# A nanobody against a Pseudomonas DUF3077 protein

A lone tryptophan near the end of the target's last helix marked this site. Glutamate, glutamine and leucine lay just before it, a proline followed in the C-terminal tail, and a second helix supplied histidine, lysine and valines. The target was a DUF3077 domain-containing protein from Pseudomonas, possibly one domain of it, and the binder was a nanobody. Every structure and binding outcome here was computed, and none came from experiment.

Target sequence: MPNNPNSPRYIPLTQHGLDGTVLLLDSQAPLKDLHACVDLRVRLATEFLDAVSSGKSGSADDYDLSAMAGTAHLLMQEACDVSRVIEQRLWEANPA

Starting nanobody: QVQLQESGGGLVQAGGSLRLSCAVSGSISGILSMDWYRQAPGKQRELVASLYLYGTTKYADSVKGRFTITRDNAKNTVYLQMNSLKPEDTAVYYCHAAKIDDDDPSKSADYWGQGTQVTVSS

Predicted structure:
């Protein structure tokens, strides 16, 4: 039986079109910082989508739907990646 | 400070159903998860179900498919719906909250209810 007590501290973020790992998430960062990281991304994605959905009607130019969806997707995917770390740490915690 | 009060425990026949409630009051900002634990006589307290801030859930293998954790935000209440109950589910069930700990931000602060007894007769 392999004895592997270590969970890797730095884990890859979800890769958007990449084959390799470039960005890493510190799975052992303070819970308050992980939560703030999630909250920021959710808030920014919400504000971005609110601005897009409320866009001024004075311009007739087409929005680039793919670029806008990709921006929101990136923010929300990172929020999800960090949220999973929080959830796993809480699930594995054994409060006395 | 967070206060948790369980209700809904009782005696039920095997195969029956029961719904536990946990009323949450006090300073709820910063709660990362709401959880149900149980402790049978002579056993360690074990985590049964978790509901995370953005709605994801996890369950212990022994209850997966039978128990469901939910939340009613308007009532600040978390529920544990327990179906297909077995004598092995007999325990005191505790509501728990994990909250950001302002004094030690690397850890969560834990809040516990008083517990509610569930007894499943064979």
């Amino acid at each position: 039986m392999p004895n592997n007590p270590n969970s890797p501290r730095y884990i890859p973020l979800t890769q958007h079109g990449l084959d390799g790992t470039v960005l890493l998430l510190d799975s052992q960062a303070p819970l308050k910082d992980l939560h703030a990281c999630v909250d920021l991304r959710v808030r920014l994605a919400t504000e971005f989508l609110d601005a897009v959905s409320s866009g001024k009607s004075g311009s007739a130019d087409d929005y680039d739907l793919s670029a806008m969806a990709g921006t929101a997707h990136l923010l929300m995917q990172e929020a999800c990646d960090v949220s999973r770390v929080i959830e796993q740490r809480l699930w594995e915690a054994n409060p006395a | 400070q967070v206060q948790l009060q369980e209700s809904g425990g009782g005696l039920v026949q095997a195969g029956g159903s029961l719904r536990l409630s946990c009323a949450v009051s006090g300073s709820i900002s910063g709660i990362l998860s709401m959880d149900w634990y149980r402790q049978a006589p002579g056993k360690q307290r074990e985590l049964v179900a978790s509901l995370y801030l953005y709605g994801t859930t996890k369950y212990a293998d022994s209850v997966k498919g039978r128990f469901t954790i939910t939340r009613d935000n308007a009532k600040n209440t978390v529920y544990l719906q327990m179906n297909s109950l077995k004598p092995e589910d007999t325990a005191v069930y505790y509501c728990h909250a994990a909250k950001i700990d302002d004094d030690d931000p690397s850890k969560s602060a834990d809040y516990w209810g008083q517990g509610t007894q569930v007894t499943v007769s064979s």

Numbering runs sequentially along each chain, without an antibody scheme. Each candidate was built on the current lead, the best design so far, and compared with it. Mutations always refer to the binder.

## The Leu90 and Trp91 face and the tail

The first candidate changed Leu32 to Tyr in CDR1, where the leucine packed against the target's Leu31, His35 and Leu90. This variant was predicted to bind far worse. It had no reliable pose, which suggested that the space suited a branched aliphatic side chain better than a long ring.

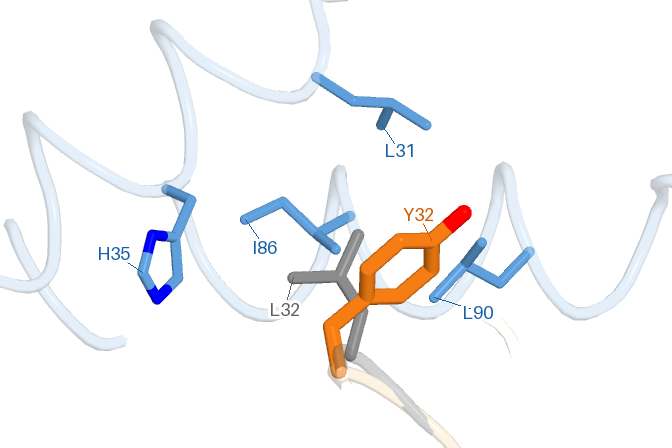
Leu32 to Tyr, overlaid on the earlier pose, with the old side chain gray, the new one orange and target Leu31, His35, Ile86 and Leu90 blue. These views use one predicted model apiece and draw its polar contacts as dashes; some don't hold up in repeat predictions, and the text doesn't count them.

Ser50 to Ile altered a CDR2 residue resting on the target's Trp91. Predicted engagement persisted about unchanged, and the mutation was not kept. Isoleucine still lay against Trp91, while binder Tyr37 gained a hydrogen bond to target Asn94 and binder Lys58 lost its bond to target Gln88. Extra hydrophobic bulk apparently brought no net benefit.

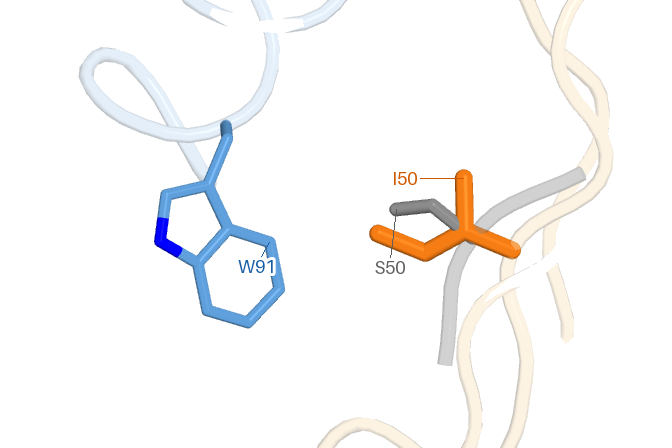
Ser50 to Ile beside target Trp91.

Asp110 to Asn came next, at a CDR3 position that packed against the target's Pro95. It yielded a tighter predicted binder and became the current lead. Asparagine kept the same contact, so packing did not explain the gain. A neutral amide may have been easier than a carboxylate to place beside the nonpolar proline and the nearby C terminus.

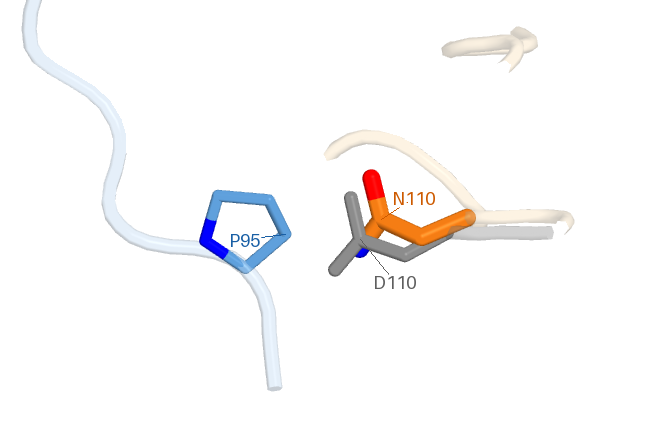
Asp110 to Asn beside target Pro95.

## The CDR2 edge and the His35 patch

One candidate combined Ser50 to Asn, Tyr52 to Lys, Leu53 to Ser and Asp102 to His. Ser50 had met target Trp91, and Tyr52 had covered Glu87 and Leu90 while hydrogen-bonding to the Glu87 backbone. Leu53 and Asp102 only grazed His35 and Lys32, respectively. Predicted binding dropped sharply, and no dependable pose emerged. Losing the tyrosine ring was a plausible cause, though it was not isolated.

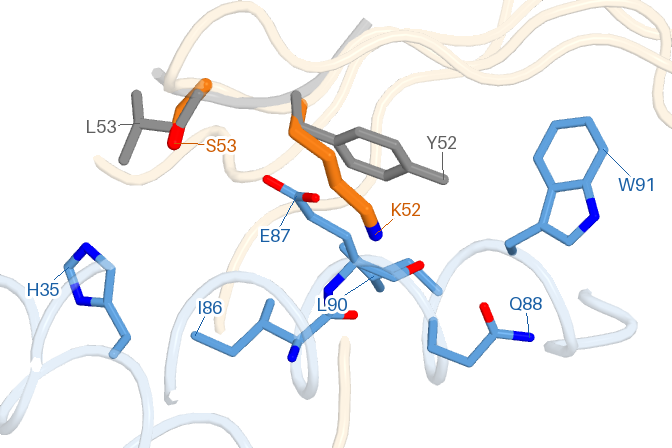
Tyr52 to Lys and Leu53 to Ser, overlaid on the earlier pose near target His35, Glu87, Leu90 and Trp91.

Ile100 to Gln replaced a CDR3 side chain lying against the target's Lys32 and His35. Modelled binding was greatly reduced. Glutamine hydrogen-bonded to His35, and binder Leu53 now packed there too, but the Lys32 contact disappeared. So did the current lead's hydrogen bonds from Arg45 to the target's Ala96 backbone and from Lys58 to Gln88. Nonpolar cover across both residues seemed worth more than a polar bond to one.

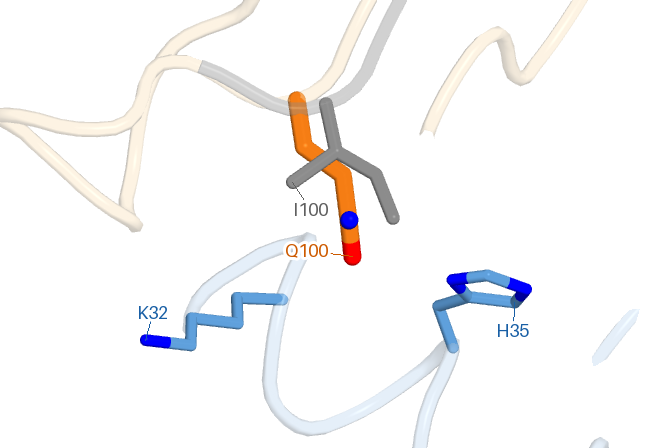
Ile100 to Gln beside target Lys32 and His35.

Tyr54 to Phe, Thr56 to Tyr, Lys58 to Gly and Tyr59 to Ile reworked CDR2. Tyr54 had packed on target Val38 and Val42, and Thr56 had hydrogen-bonded to Glu87. Lys58 had bonded to Gln88 and leaned on Trp91, which Tyr59 only brushed. With these mutations, predicted binding was greatly weakened. Phe54 reached additionally to Ala79, Cys80 and Ser83, but Tyr56 merely packed on Glu87, Gly58 scarcely met Trp91 and Ile59 made no lasting contact. Binder Tyr52 also lost its backbone bond. The lost polar contacts may have outweighed the broader packing.

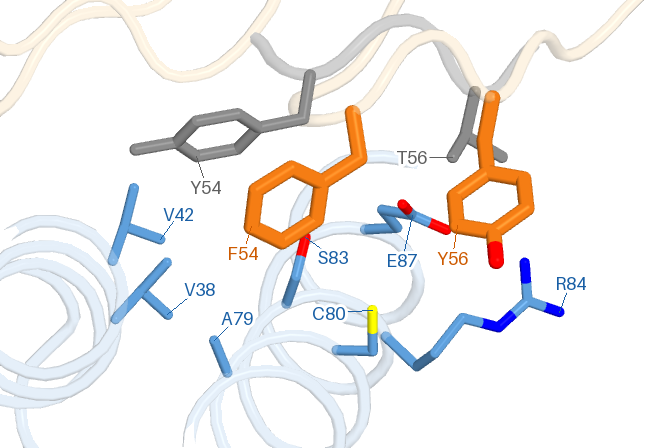
Tyr54 to Phe and Thr56 to Tyr near target Val38, Val42, Ser83 and Glu87.

Ser33 to Leu enlarged a CDR1 residue that just reached the target's Leu90. The variant was computed to bind far worse. Leucine did pack on Leu90, but binder Ser50 left Trp91, and Arg45 and Tyr52 lost their bonds to the target backbone. The added bulk probably kept neighboring residues from seating.

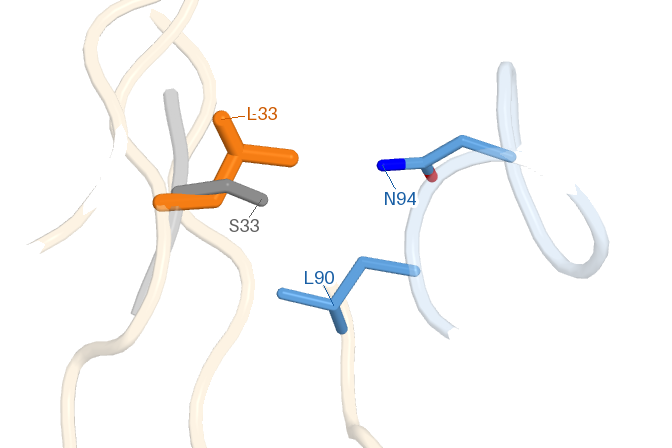
Ser33 to Leu near target Leu90 and Asn94.

## The CDR3 loop beside Leu31 and Lys32

Tyr52 to Lys returned alongside Pro105 to Gln, Ser106 to Phe and Asn110 to Phe. Tyr52 had lain on target Glu87 and Leu90, and Asn110 on Pro95. Pro105 had packed on Lys32 and made backbone-to-backbone bonds with Leu31 and Lys32, while the Ser106 backbone bonded to Arg89. Predicted engagement waned steeply. Without a credible pose, no single mutation could be blamed.

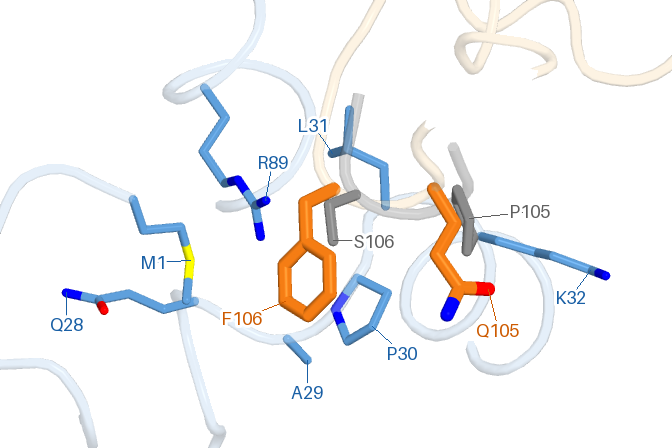
Ser106 to Phe and Pro105 to Gln near target Pro30, Leu31, Lys32 and Arg89.

Ser106 to Trp was tested alone, at the position whose backbone met target Arg89. It yielded a looser predicted binder. Tryptophan kept that bond, packed on Pro30 and hydrogen-bonded to the Gln28 backbone, but binder Arg45 lost its hold on Ala96. A large ring on this rim may have disturbed the fit at the tail.

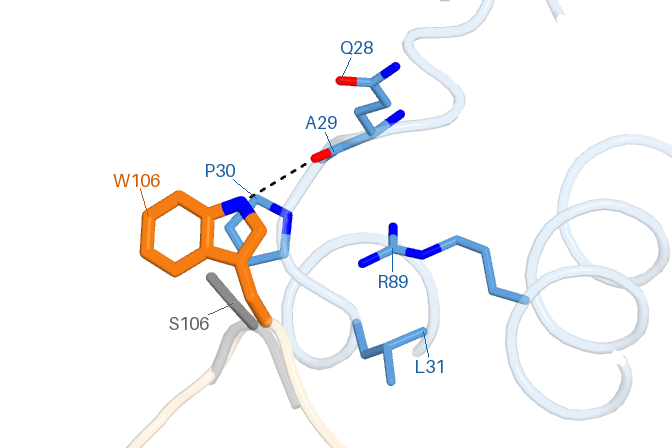
Ser106 to Trp near target Gln28, Pro30 and Arg89.

Another candidate carried Thr56 to Ile, Tyr59 to Glu, Pro105 to Phe and Ser106 to Tyr. The original residues had, respectively, bonded to target Glu87, brushed Trp91, held Leu31 and Lys32, and bonded to Arg89. Modelled binding fell a long way, and the pose moved. Phe105 stayed against Lys32 and Tyr106 packed on Ala29 and Pro30, but Ile56 hardly reached Glu87 and Glu59 had no stable contact. Binder Arg45, Tyr52 and Lys58 lost their hydrogen bonds, suggesting that rim packing was a poor trade for the original seating.

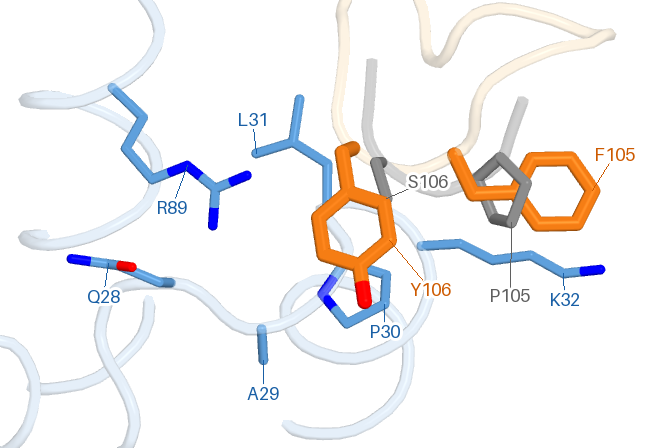
Pro105 to Phe and Ser106 to Tyr near target Ala29, Pro30, Leu31 and Lys32.

Tyr52 to His, Lys58 to Val, Ile100 to Val and Ser106 to Phe spanned both long loops. The old residues had engaged target Glu87 and Leu90, Gln88 and Trp91, Lys32 and His35, and Arg89, in that order. Predicted binding was much reduced, with no trustworthy pose. Shortening several interface side chains together may have removed too much support.

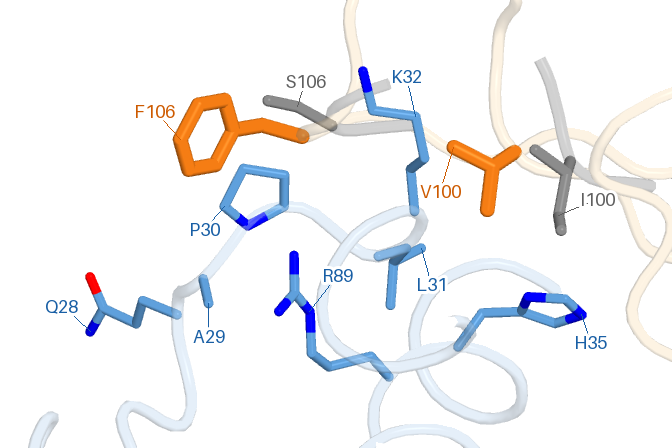
Ser106 to Phe and Ile100 to Val near target Pro30, Lys32, His35 and Arg89.

## Around Leu90 and Pro95

Leu32 to Trp revisited the side chain lying against target His35 and Leu90. When it was introduced, predicted binding weakened severely. As with tyrosine, the model found no convincing pose, supporting the inference that large aromatics did not fit there.

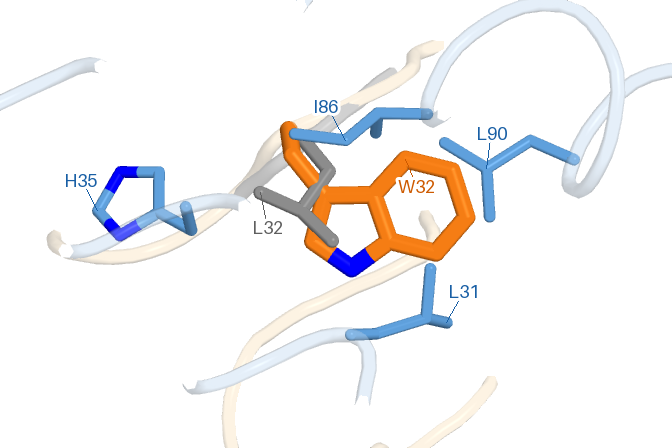
Leu32 to Trp, overlaid on the earlier pose among target Leu31, His35, Ile86 and Leu90.

Tyr52 to Phe and Tyr54 to Gln were paired with Ala98 to Leu and Ser108 to Arg. The tyrosines had covered target Glu87, Leu90, Val38 and Val42. Ala98 and Ser108 had lightly touched Leu90, and Ser108 also Leu31. This variant was expected to bind far worse, and its pose was unresolved. Loss of the Tyr52 hydroxyl, loss of the Tyr54 ring or crowding near Leu90 could each have contributed.

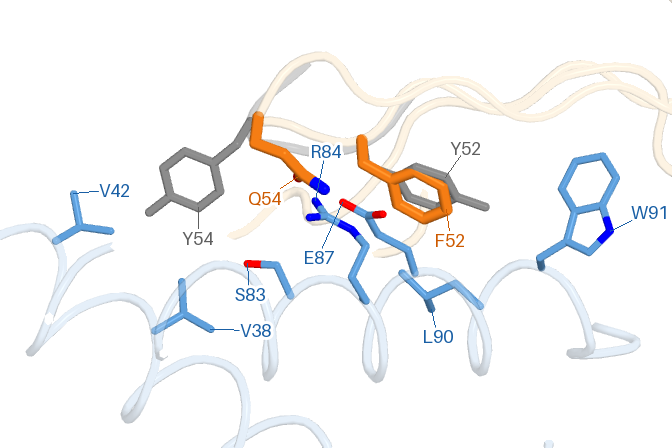
Tyr54 to Gln and Tyr52 to Phe, overlaid on the earlier pose near target Val38, Val42, Glu87 and Leu90.

His96 to Phe changed a residue at the base of CDR3 that packed on the target's Pro95. Predicted engagement declined steeply, leaving no reliable pose. Phenylalanine can stack on proline, so the smaller size or polar nitrogens of histidine may have mattered.

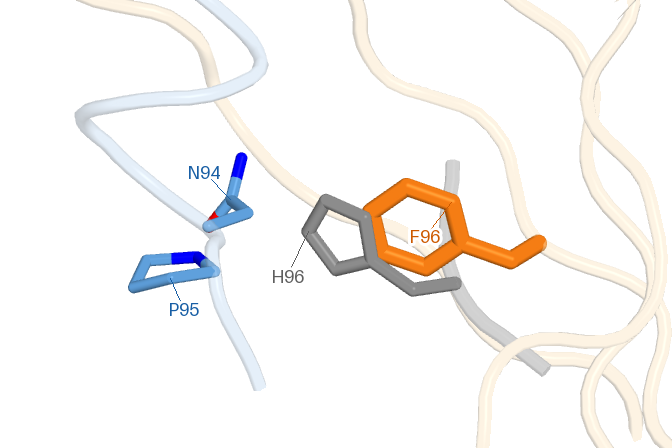
His96 to Phe near target Asn94 and Pro95.

## The CDR2 and CDR3 rims

Ser106 to Gly removed the side chain from the residue whose backbone bonded to target Arg89. It yielded a binder predicted to be about equivalent to the current lead and was not adopted. The bond survived, so the serine side chain appeared dispensable.

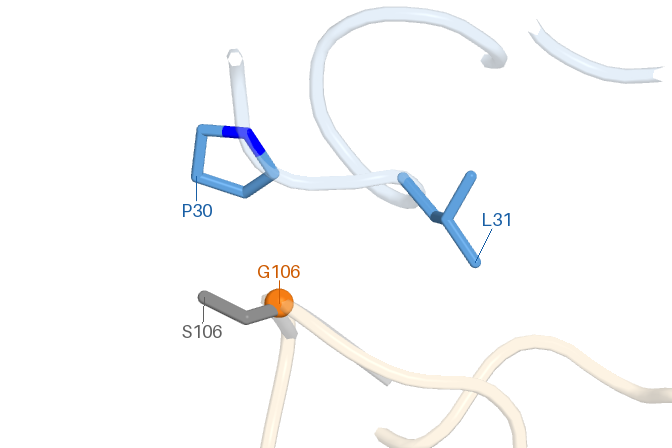
Ser106 to Gly near target Pro30 and Leu31.

Tyr54 to Asn replaced the ring lying on target Val38 and Val42. Computed binding dropped heavily. Asparagine packed on Ser83 and bonded to it through its own backbone, and the pose shifted. Binder Tyr37 left Pro95, while Arg45 and Tyr52 lost their hydrogen bonds. A small amide probably could not cover the valines that helped orient the nanobody.

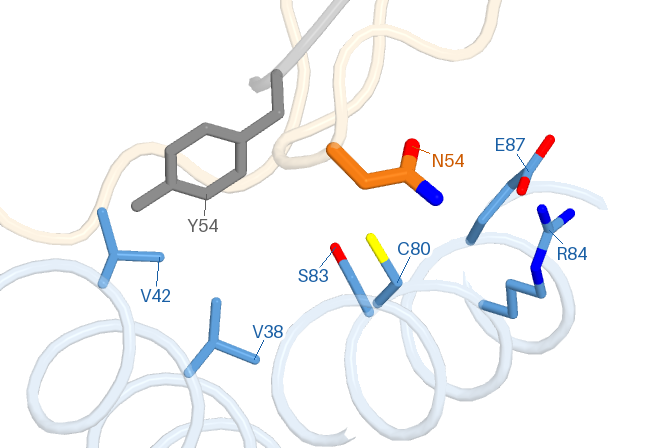
Tyr54 to Asn near target Val38, Val42 and Ser83.

Ser33 to Gln, Leu53 to Ala, Tyr59 to Phe and Lys107 to Arg altered residues that only skimmed target Leu90, His35, Trp91 and Leu31, respectively. Predicted binding was greatly reduced, and no pose could be trusted. Such light contacts did not explain the loss, although enlarging Ser33 had also been unfavorable alone.

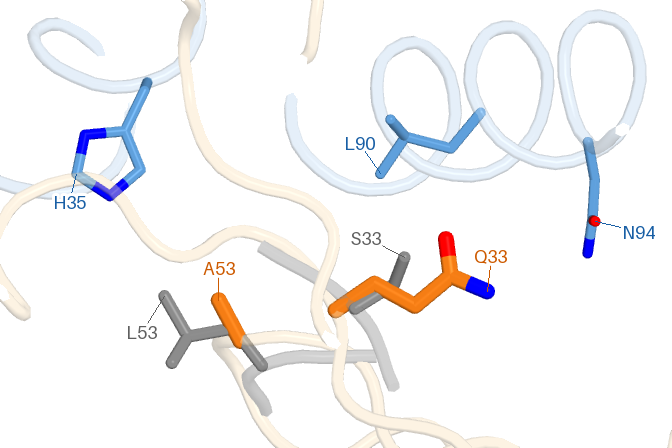
Ser33 to Gln and Leu53 to Ala near target His35, Leu90 and Asn94.

Lys58 to Arg was combined with Pro105 to Arg, Ser106 to Gly and Lys107 to Val. Lys58 had engaged target Gln88 and Trp91, Pro105 had held Leu31 and Lys32, Ser106 had bonded to Arg89, and Lys107 had grazed Leu31. With these mutations, predicted binding improved, and the candidate became the current lead. Arg58 kept the lysine's contacts, Arg105 had no persistent partner and Val107 still grazed Leu31. Gly106 now made a backbone-to-backbone bond with Leu31. Guanidinium packing on tryptophan or a resettled CDR3 might have helped, but no mutation could be credited individually.

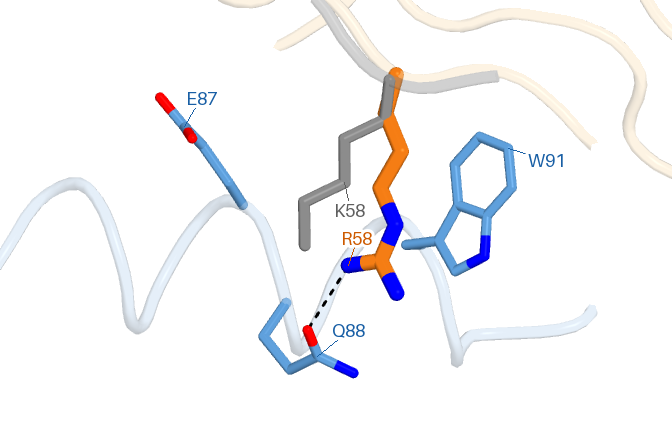
Lys58 to Arg near target Glu87, Gln88 and Trp91.

## The interface as a whole

That candidate was the best overall, carrying Asp110 to Asn, Lys58 to Arg, Pro105 to Arg, Ser106 to Gly and Lys107 to Val. It was predicted to bind far better than the start, with moderate confidence in the modelled interface.

Final nanobody: QVQLQESGGGLVQAGGSLRLSCAVSGSISGILSMDWYRQAPGKQRELVASLYLYGTTRYADSVKGRFTITRDNAKNTVYLQMNSLKPEDTAVYYCHAAKIDDDDRGVSANYWGQGTQVTVSS

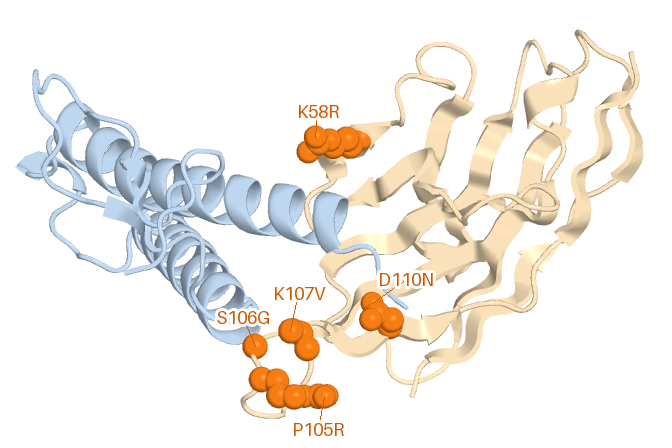
The final complex, with the target pale blue, the binder pale orange and side chains that differ from the start as orange spheres.

The predictions favored aliphatic side chains at binder positions 32 and 100, covering target Leu90, His35 and Lys32, and a ring at 54 over Val38 and Val42. They favored keeping Tyr52 and Thr56 as hydrogen-bond partners for Glu87, though neither was mutated alone. A long basic residue at 58 reached both Gln88 and Trp91, with Leu47 and Ser50 also against the tryptophan. Target Pro95 was best served by His96 and a neutral Asn110, alongside framework Tyr37, Arg45 and Trp112. Position 106 needed only its backbone.

The predictions argued against large aromatics at 32 or 106, bulk at 33, phenylalanine at 96 and polar amides at 54 or 100. New local contacts repeatedly came with losses elsewhere, so the favored designs were those that held both helices and the tail together.